Mutations in a nanobody against a Lysobacter DUF2845 protein

The target is a DUF2845 domain-containing protein from Lysobacter.

Target sequence: MFAFTLLAASSAQAAESYAFGNRVLTVGDTAGKLVELAGSPVHKEPVENKFGAHEAERWEFRRDDKTLLVTIRDGKVYQIDEVY

Starting nanobody (VHH), numbered sequentially along the chain: QVQLVESGGGLVQPGGSLRLSCVASGFSGSFSSNTYQGWFRQAPGKEREGLSRINLGGDDTTSYSDSVKGRFTISRDNAKNTVYLQMNSLKPEDTAVYYCARWREIGGGGFYVQYWGQGTQVTVSS

Computed backbone of the complex, before any changes:
């Protein structure tokens, strides 16, 4: 992959938004806002760096016919993924 | 590359009106029946909030948030690939950056916003 993340980081982060009705979760929002919008996760999985230290957590939310995966780093939304 | 570009923002007195435009480029063909375009806004220090949406791929069904219902009207012109937001009876609390967005709604419980515009500033002087 070319260095997309460095030059397009603001565009990629603007594209990483997920709407719950008329409220929007965006990269950088607090984990507290995520819980308010989506409820409690059904699963949390630790994400470790190459030295085995906890760097983040991946939180899983069930959305009827899809799964929302939210990566939390330092108490904030770092990445949002949908899985069908 | 798909782009959404807002225009029509500016300074207006309370009680005034503005019409925002969102021109889409890089899109072709017909839309799936679950494709929507709509308007969000974000005031300083507040969360971004959804205001209105229109179904692009079906029956032009519209919906509005309670905060703008009766004052704002969404519409579109397919020949120009443009969606509009007519804002009437503007109030100081309507001061915000207004964003156009496009998405598909697949399943329930929420949706990933596929495209955001860069935003246009609306200021309602008190």
């Amino acid at each position: 992959m070319f260095a997309f993340t460095l030059l397009a980081a603001s565009s990629a982060q603007a594209a990483e938004s997920y709407a719950f009705g008329n409220r929007v979760l965006t990269v950088g929002d607090t984990a507290g806002k995520l819980v308010e919008l989506a409820g409690s996760p059904v699963h949390k999985e630790p994400v470790e760096n190459k030295f085995g230290a906890h760097e983040a957590e991946r939180w899983e939310f069930r959305r009827d016919d899809k799964t929302l995966l939210v990566t939390i780093r330092d108490g904030k939304v770092y990445q949002i993924d949908e899985v069908y | 590359q798909v782009q959404l570009v807002e225009s029509g923002g500016g300074l207006v007195q309370p009680g005034g009106s503005l019409r925002l435009s969102c021109v889409a480029s890089g899109f072709s063909g017909s839309f799936s029946s679950n494709t929507y375009q709509g308007w969000f806004r974000q005031a300083p220090g507040k969360e971004r909030e959804g205001l209105s949406r229109i179904n692009l791929g079906g029956d032009d069904t519209t919906s509005y948030s309670d905060s703008v219902k009766g004052r704002f009207t969404i519409s579109r012109d397919n020949a120009k690939n443009t969606v509009y937001l007519q804002m009437n009876s503007l109030k100081p609390e309507d001061t915000a950056v207004y964003y156009c967005a496009r998405w598909r709604e697949i399943g329930g419980g929420g949706f990933y916003v596929q495209y955001w515009g860069q935003g246009t500033q609306v200021t309602v002087s008190s």

All structures and binding outcomes here are computed predictions, not measurements.

1. The binder is altered by G110Y, in CDR3. Its predicted grip on the target is thereby loosened. The glycine backbone hydrogen-bonds to target Tyr18 and Lys66, whereas the mutant has no reliable pose. A large ring may be hard to accommodate with the loop in this arrangement. The starting design remains the current lead.

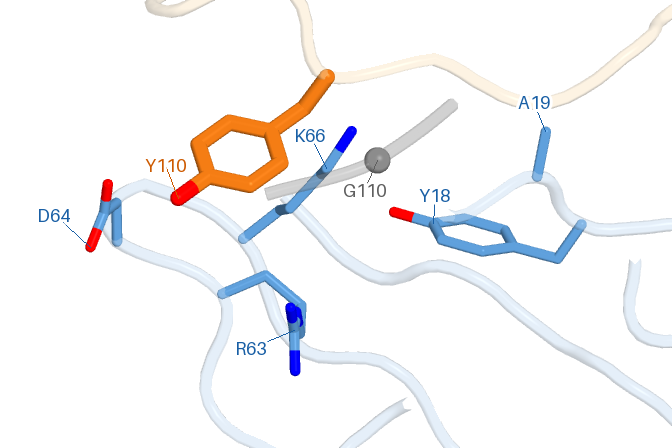
G110Y overlaid on the earlier pose, with the old side chain gray, the new one orange, and target residues including Tyr18 and Lys66 blue. Each close-up shows one of several predicted models, with close polar atoms joined by dashes; some don't hold up in repeat predictions, and the text doesn't count them.

2. The predicted affinity conferred by G107K trails that of the current lead. This CDR3 glycine only grazes target Asp65. Lysine could in principle pair with that acid, but no convincing complex emerges, perhaps because the loop tolerates the long, charged side chain poorly.

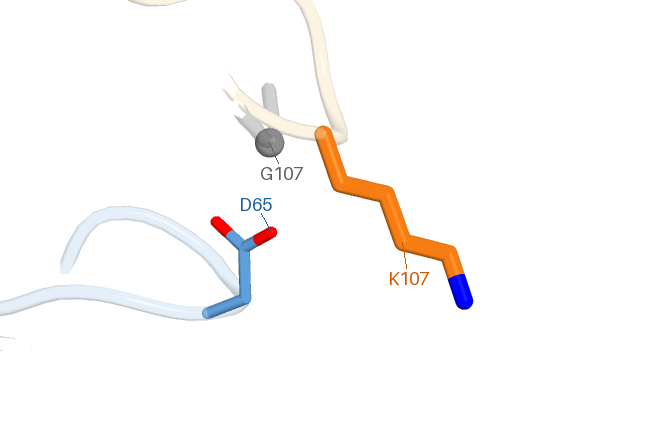
G107K overlaid on the earlier pose, beside target Asp65.

3. The N34G mutant is predicted to bind more strongly than the current lead. Neither residue at this CDR1 position holds a steady contact with the target, but binder Tyr112 gains a hydrogen bond to the backbone of target Ile80. The effect seems indirect, and N34G is carried forward.

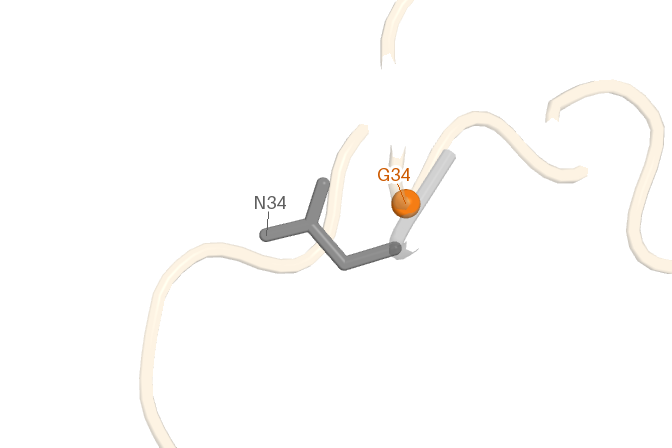
N34G, with no target residue near enough to draw.

4. The mutation G109D, in CDR3, leaves the modelled grip about as it was. A backbone hydrogen bond to target Arg63 gives way to packing and a salt bridge with the same residue. The exchange appears roughly even, as it can be for charge pairs exposed to water, and is not adopted.

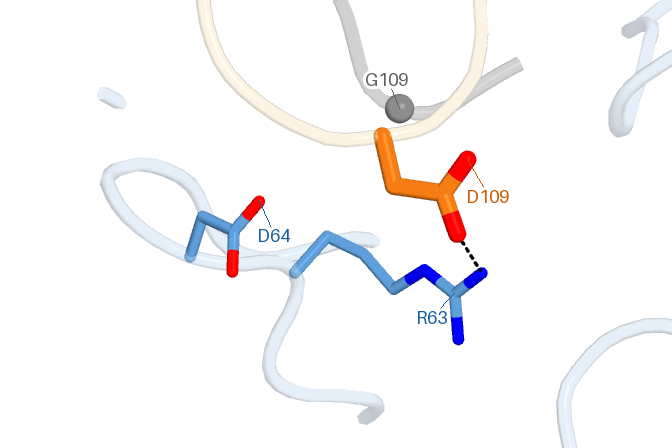
G109D with target Arg63 and Asp64.

5. The computed affinity conferred by G110L falls far below that of the current lead. In place of glycine's backbone hydrogen bonds to target Tyr18 and Lys66, there is no dependable pose to inspect. As with tyrosine, the loop in its present setting may not accommodate a side chain here.

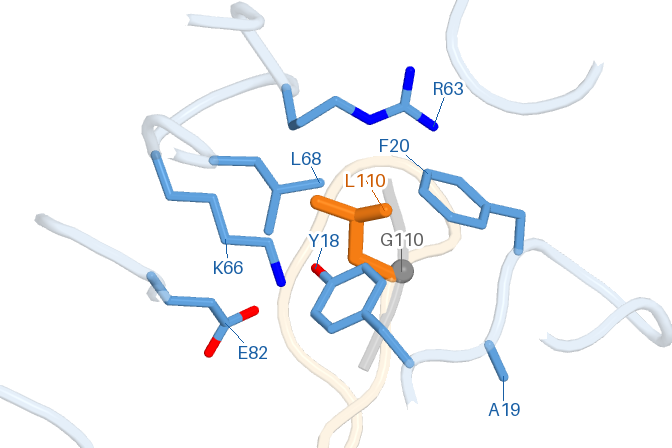
G110L overlaid on the earlier pose, near target Tyr18, Phe20, Lys66 and Leu68.

6. The Y112A mutant is expected to bind more strongly than the current lead. This CDR3 tyrosine hydrogen-bonds to the backbone of target Gln13, Ile80 and Glu82 and lies against Ala15, Tyr18 and Ile80 through Glu82. Alanine keeps only the packing on target Tyr18. The contacts do not explain the gain, though fitting the ring may have carried a hidden cost. Y112A is retained.

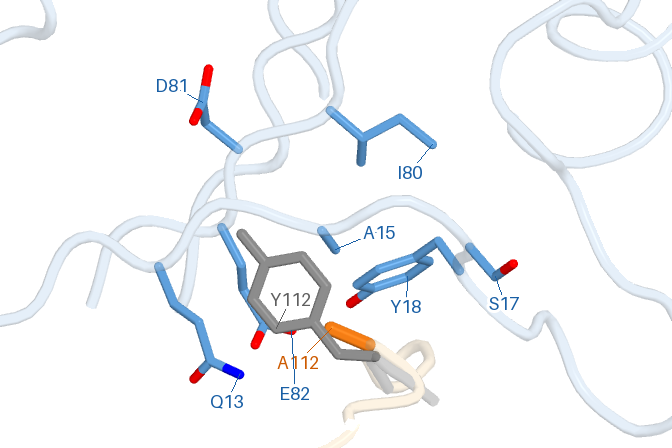
Y112A with target Gln13, Ala15, Tyr18, Ile80 and Glu82.

7. The binder, now carrying Ala112, is altered by G110L. Its predicted grip is loosened. Leucine trades glycine's hydrogen bonds for a hydrophobic patch of target Tyr18, Phe20 and Leu68. Meanwhile binder Ile106 moves from target Tyr84 to Tyr18 and Glu82, and binder Gly108 and Gly109 lose backbone bonds to target Lys66 and Arg63, respectively. The new packing apparently fails to repay that rearrangement.

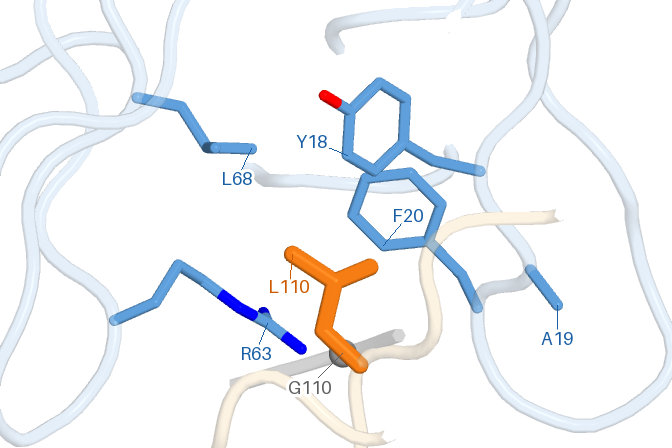
G110L with target Tyr18, Phe20 and Leu68.

8. The modelled affinity conferred by G107A with G110V trails that of the current lead. Alanine rests against target Arg63 and Lys66, where glycine made scant contact, and valine meets target Phe20 and Leu68. The pose shifts: binder Gly109 gains a backbone bond with target Gly21, but the hydrogen bonds from binder positions 108 and 110 to target Lys66 disappear. Neither mutation can be blamed alone.

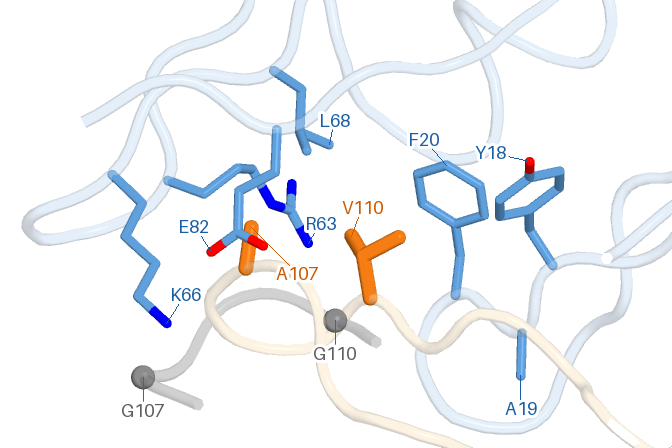
G107A and G110V with target Phe20, Arg63, Lys66 and Leu68.

9. The mutant combining V113Y and Q114L, both in CDR3, is predicted to bind far more weakly than the current lead. Binder Val113 pairs backbone to backbone with Ser17 in a target strand, while binder Gln114 merely brushes target Gln13. The mutant cannot be placed with confidence. Disturbed strand pairing is a plausible cause, although the mutations are not tested apart.

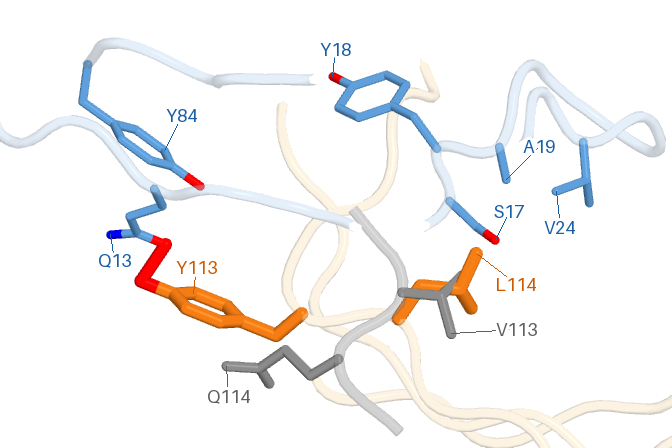
V113Y and Q114L with target Gln13, Ser17 and Val24.

10. The binder is altered by G110L and A112R, and its computed grip is greatly loosened. The original glycine bonds to target Tyr18 and Lys66, and the alanine lies against that same tyrosine. No trustworthy pose shows what replaces these contacts. The result is poorer than with G110L alone, suggesting that arginine adds a burden in this setting.

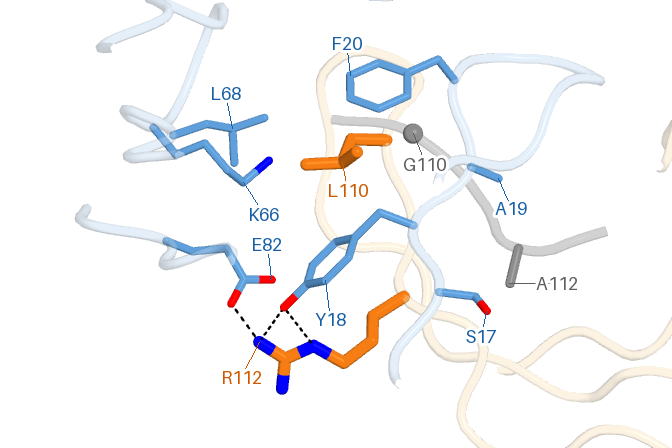
G110L and A112R with target Tyr18, Phe20, Leu68 and Glu82.

11. The predicted affinity conferred by G108R with G110A lies far behind that of the current lead. Both CDR3 glycines use their backbones, position 108 bonding to target Asp64 and Lys66 and position 110 to target Tyr18 and Lys66. The mutant yields no credible pose. Replacing both may restrict the loop shape that supports those bonds.

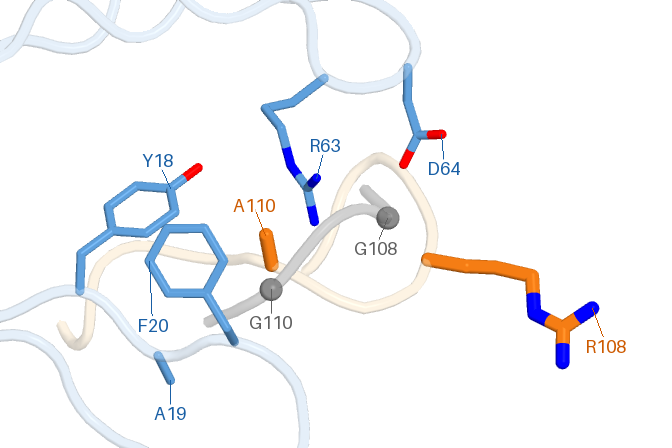
G108R and G110A with target Tyr18, Arg63 and Asp64.

12. The mutant combining W103L and G110L is expected to bind more strongly than the current lead. Binder Leu110 exchanges glycine's hydrogen bonds for packing against target Tyr18, Phe20, Arg63 and Leu68. The pose shifts, and binder Arg104 gains a salt bridge with target Glu82 and a hydrogen bond to Tyr84. CDR3 position 103 has no steady target contact before or after, yet W103L is all that separates this design from mutant 7. Removing the tryptophan may let the loop settle around Leu110. Both mutations are kept.

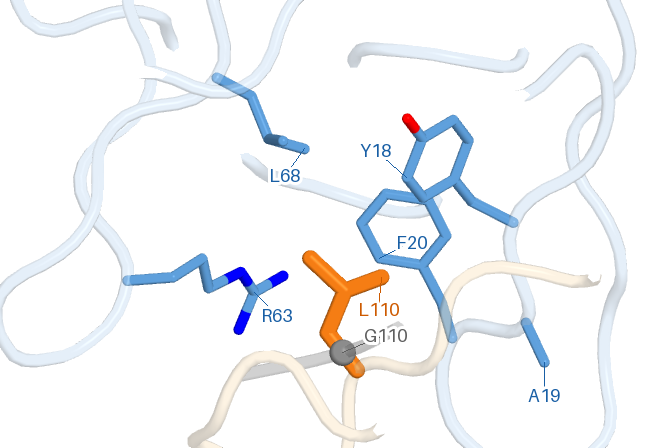
G110L with target Tyr18, Phe20, Arg63 and Leu68.

13. The binder is altered by G107L and G108A. Its modelled grip stays about as it was. Leucine leans on target Arg63 and Lys66, where glycine had little contact, but alanine lacks the backbone bond to target Asp64. Binder Leu110 also loses its packing on target Tyr18, Arg63 and Leu68. Gains and losses seem to cancel, and the current lead stands.

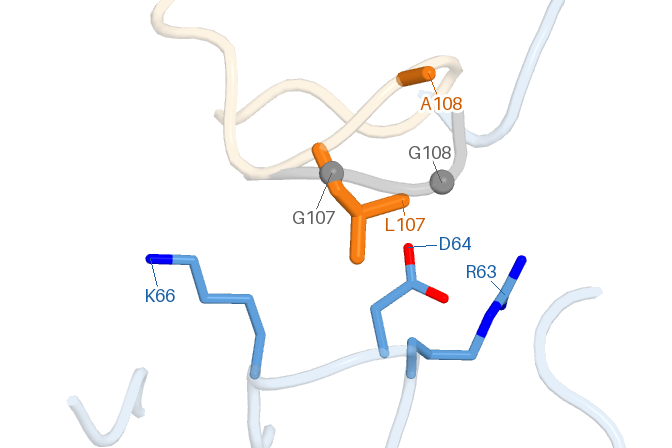
G107L and G108A with target Arg63, Asp64 and Lys66.

14. The computed affinity conferred by R104K with L110G trails that of the current lead. Lysine keeps the positive charge but none of arginine's bonds to target Gln13, Glu82 and Tyr84, perhaps for want of the branched guanidinium group. Glycine gives up the hydrophobic patch and only skims target Ala19 and Phe20. Either loss could account for the decline.

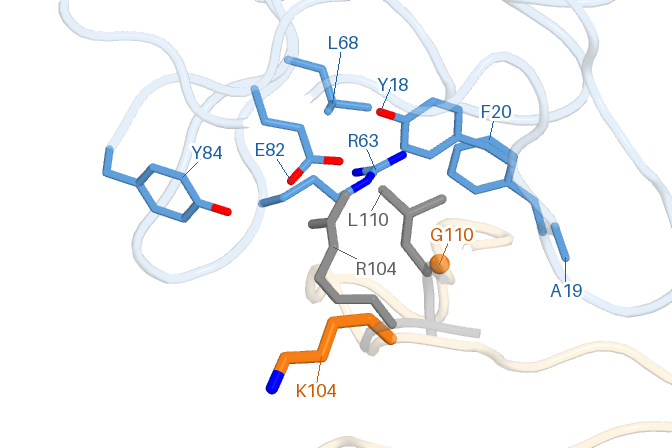
R104K and L110G with target Tyr18, Phe20, Leu68, Glu82 and Tyr84.

15. The mutant carrying G108R and A112R is predicted to bind on par with the current lead. Arg108 preserves the backbone bond to target Asp64, and Arg112 still rests on target Tyr18 while adding a salt bridge with Glu82. Binder Arg104, however, loses its bonds to target Glu82 and Tyr84. The acid appears simply to change partners, and neither mutation is kept.

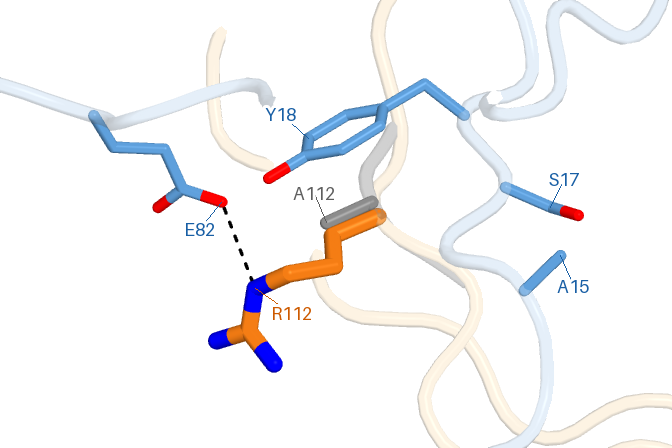
A112R with target Tyr18 and Glu82.

16. The binder is altered by I106R and G107T, and its predicted grip is greatly loosened. The CDR3 isoleucine nestles against target Tyr18, Lys66 and Glu82, with a backbone bond to Lys66. Arginine engages only Glu82, forming a salt bridge, while binder Arg104 loses that partner and target Tyr84. Threonine adds a bond to the backbone of target Arg63, but binder Gly109 parts from target Gly21. The new polar contacts seem poor compensation, though the mutations' effects cannot be separated.

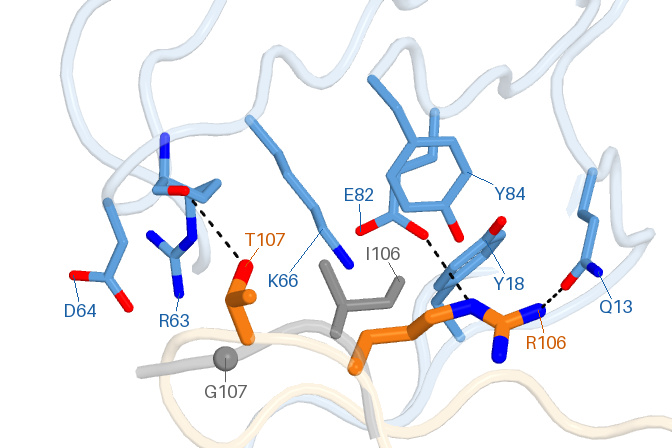
I106R and G107T with target Tyr18, Arg63, Asp64, Lys66 and Glu82.

17. The modelled affinity conferred by G109L roughly equals that of the current lead. Leucine maintains glycine's backbone pairing with target Gly21 without adding packing, and binder Gly108 loses its bond to target Asp64. The side chain appears to contribute little, and it is not adopted.

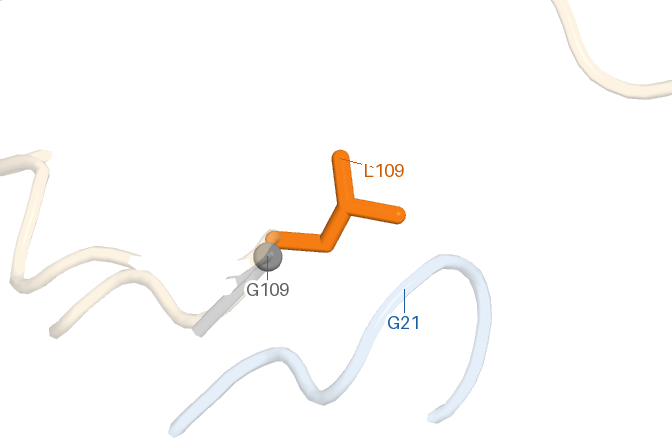
G109L beside target Gly21.

18. The mutant combining G107S and G109D is expected to bind more strongly than the current lead. Where glycine only brushed the target, serine lies against its Arg63 and hydrogen-bonds to its Asp64, which binder Gly108 releases. Aspartate keeps the backbone pairing with target Gly21 and adds packing there, without the salt bridge seen in mutant 4. These short polar side chains may suit the shifted loop. Neither is tested alone in this background, and both are retained.

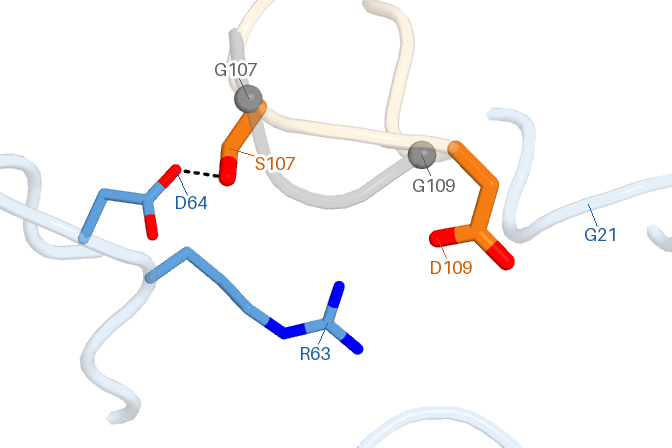
G107S and G109D with target Gly21, Arg63 and Asp64.

The best design overall is mutant 18, which carries N34G, W103L, G107S, G109D, G110L and Y112A. Its interface is modelled with confidence, and it is predicted to bind far better than the starting nanobody.

Final sequence: QVQLVESGGGLVQPGGSLRLSCVASGFSGSFSSGTYQGWFRQAPGKEREGLSRINLGGDDTTSYSDSVKGRFTISRDNAKNTVYLQMNSLKPEDTAVYYCARLREISGDLFAVQYWGQGTQVTVSS

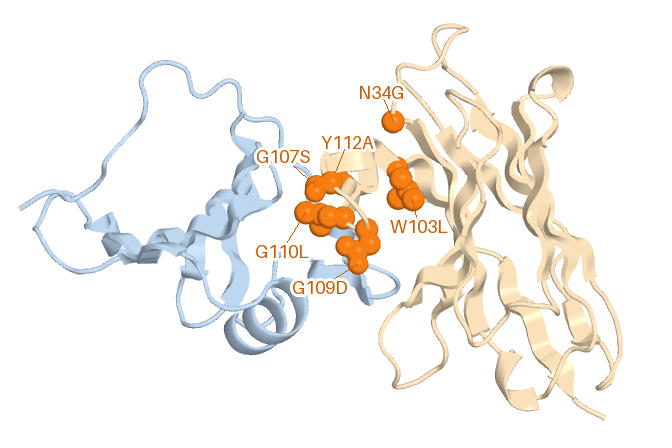
The whole final complex, with the target pale blue, the binder pale orange and side chains that differ from the start as orange spheres.

The predictions favor a binder whose CDR3 backbone pairs with the target's, joining binder positions 109, 111 and 113 to target Gly21, Ala19 and Ser17, respectively. The framework adds contacts that no mutation tests: binder Phe40 and Trp116 cover target Val24, binder Glu47 forms salt bridges with target Arg23 and Lys33, and binder Gly50 bonds to the backbone of target Asn22.

Among binder side chains, the favored set is arginine at 104 for target Glu82 and Tyr84, isoleucine at 106 against target Tyr18 and Lys66, and serine at 107 together with aspartate at 109. Leucine at 110 fills the patch formed by target Tyr18, Phe20 and Leu68, but is favored only alongside leucine at 103. Alanine suffices at 112, and glycine at 34 helps without a steady contact of its own.

The predictions argue against replacing binder Gly110 while Trp103 remains, against lysine at 107 in the starting loop, and against the pairs V113Y with Q114L, I106R with G107T, and R104K with L110G. Further arginines directed at target Glu82 displace binder Arg104 with no predicted gain. On this surface, a new contact appears useful only when the rest of the loop can accommodate it.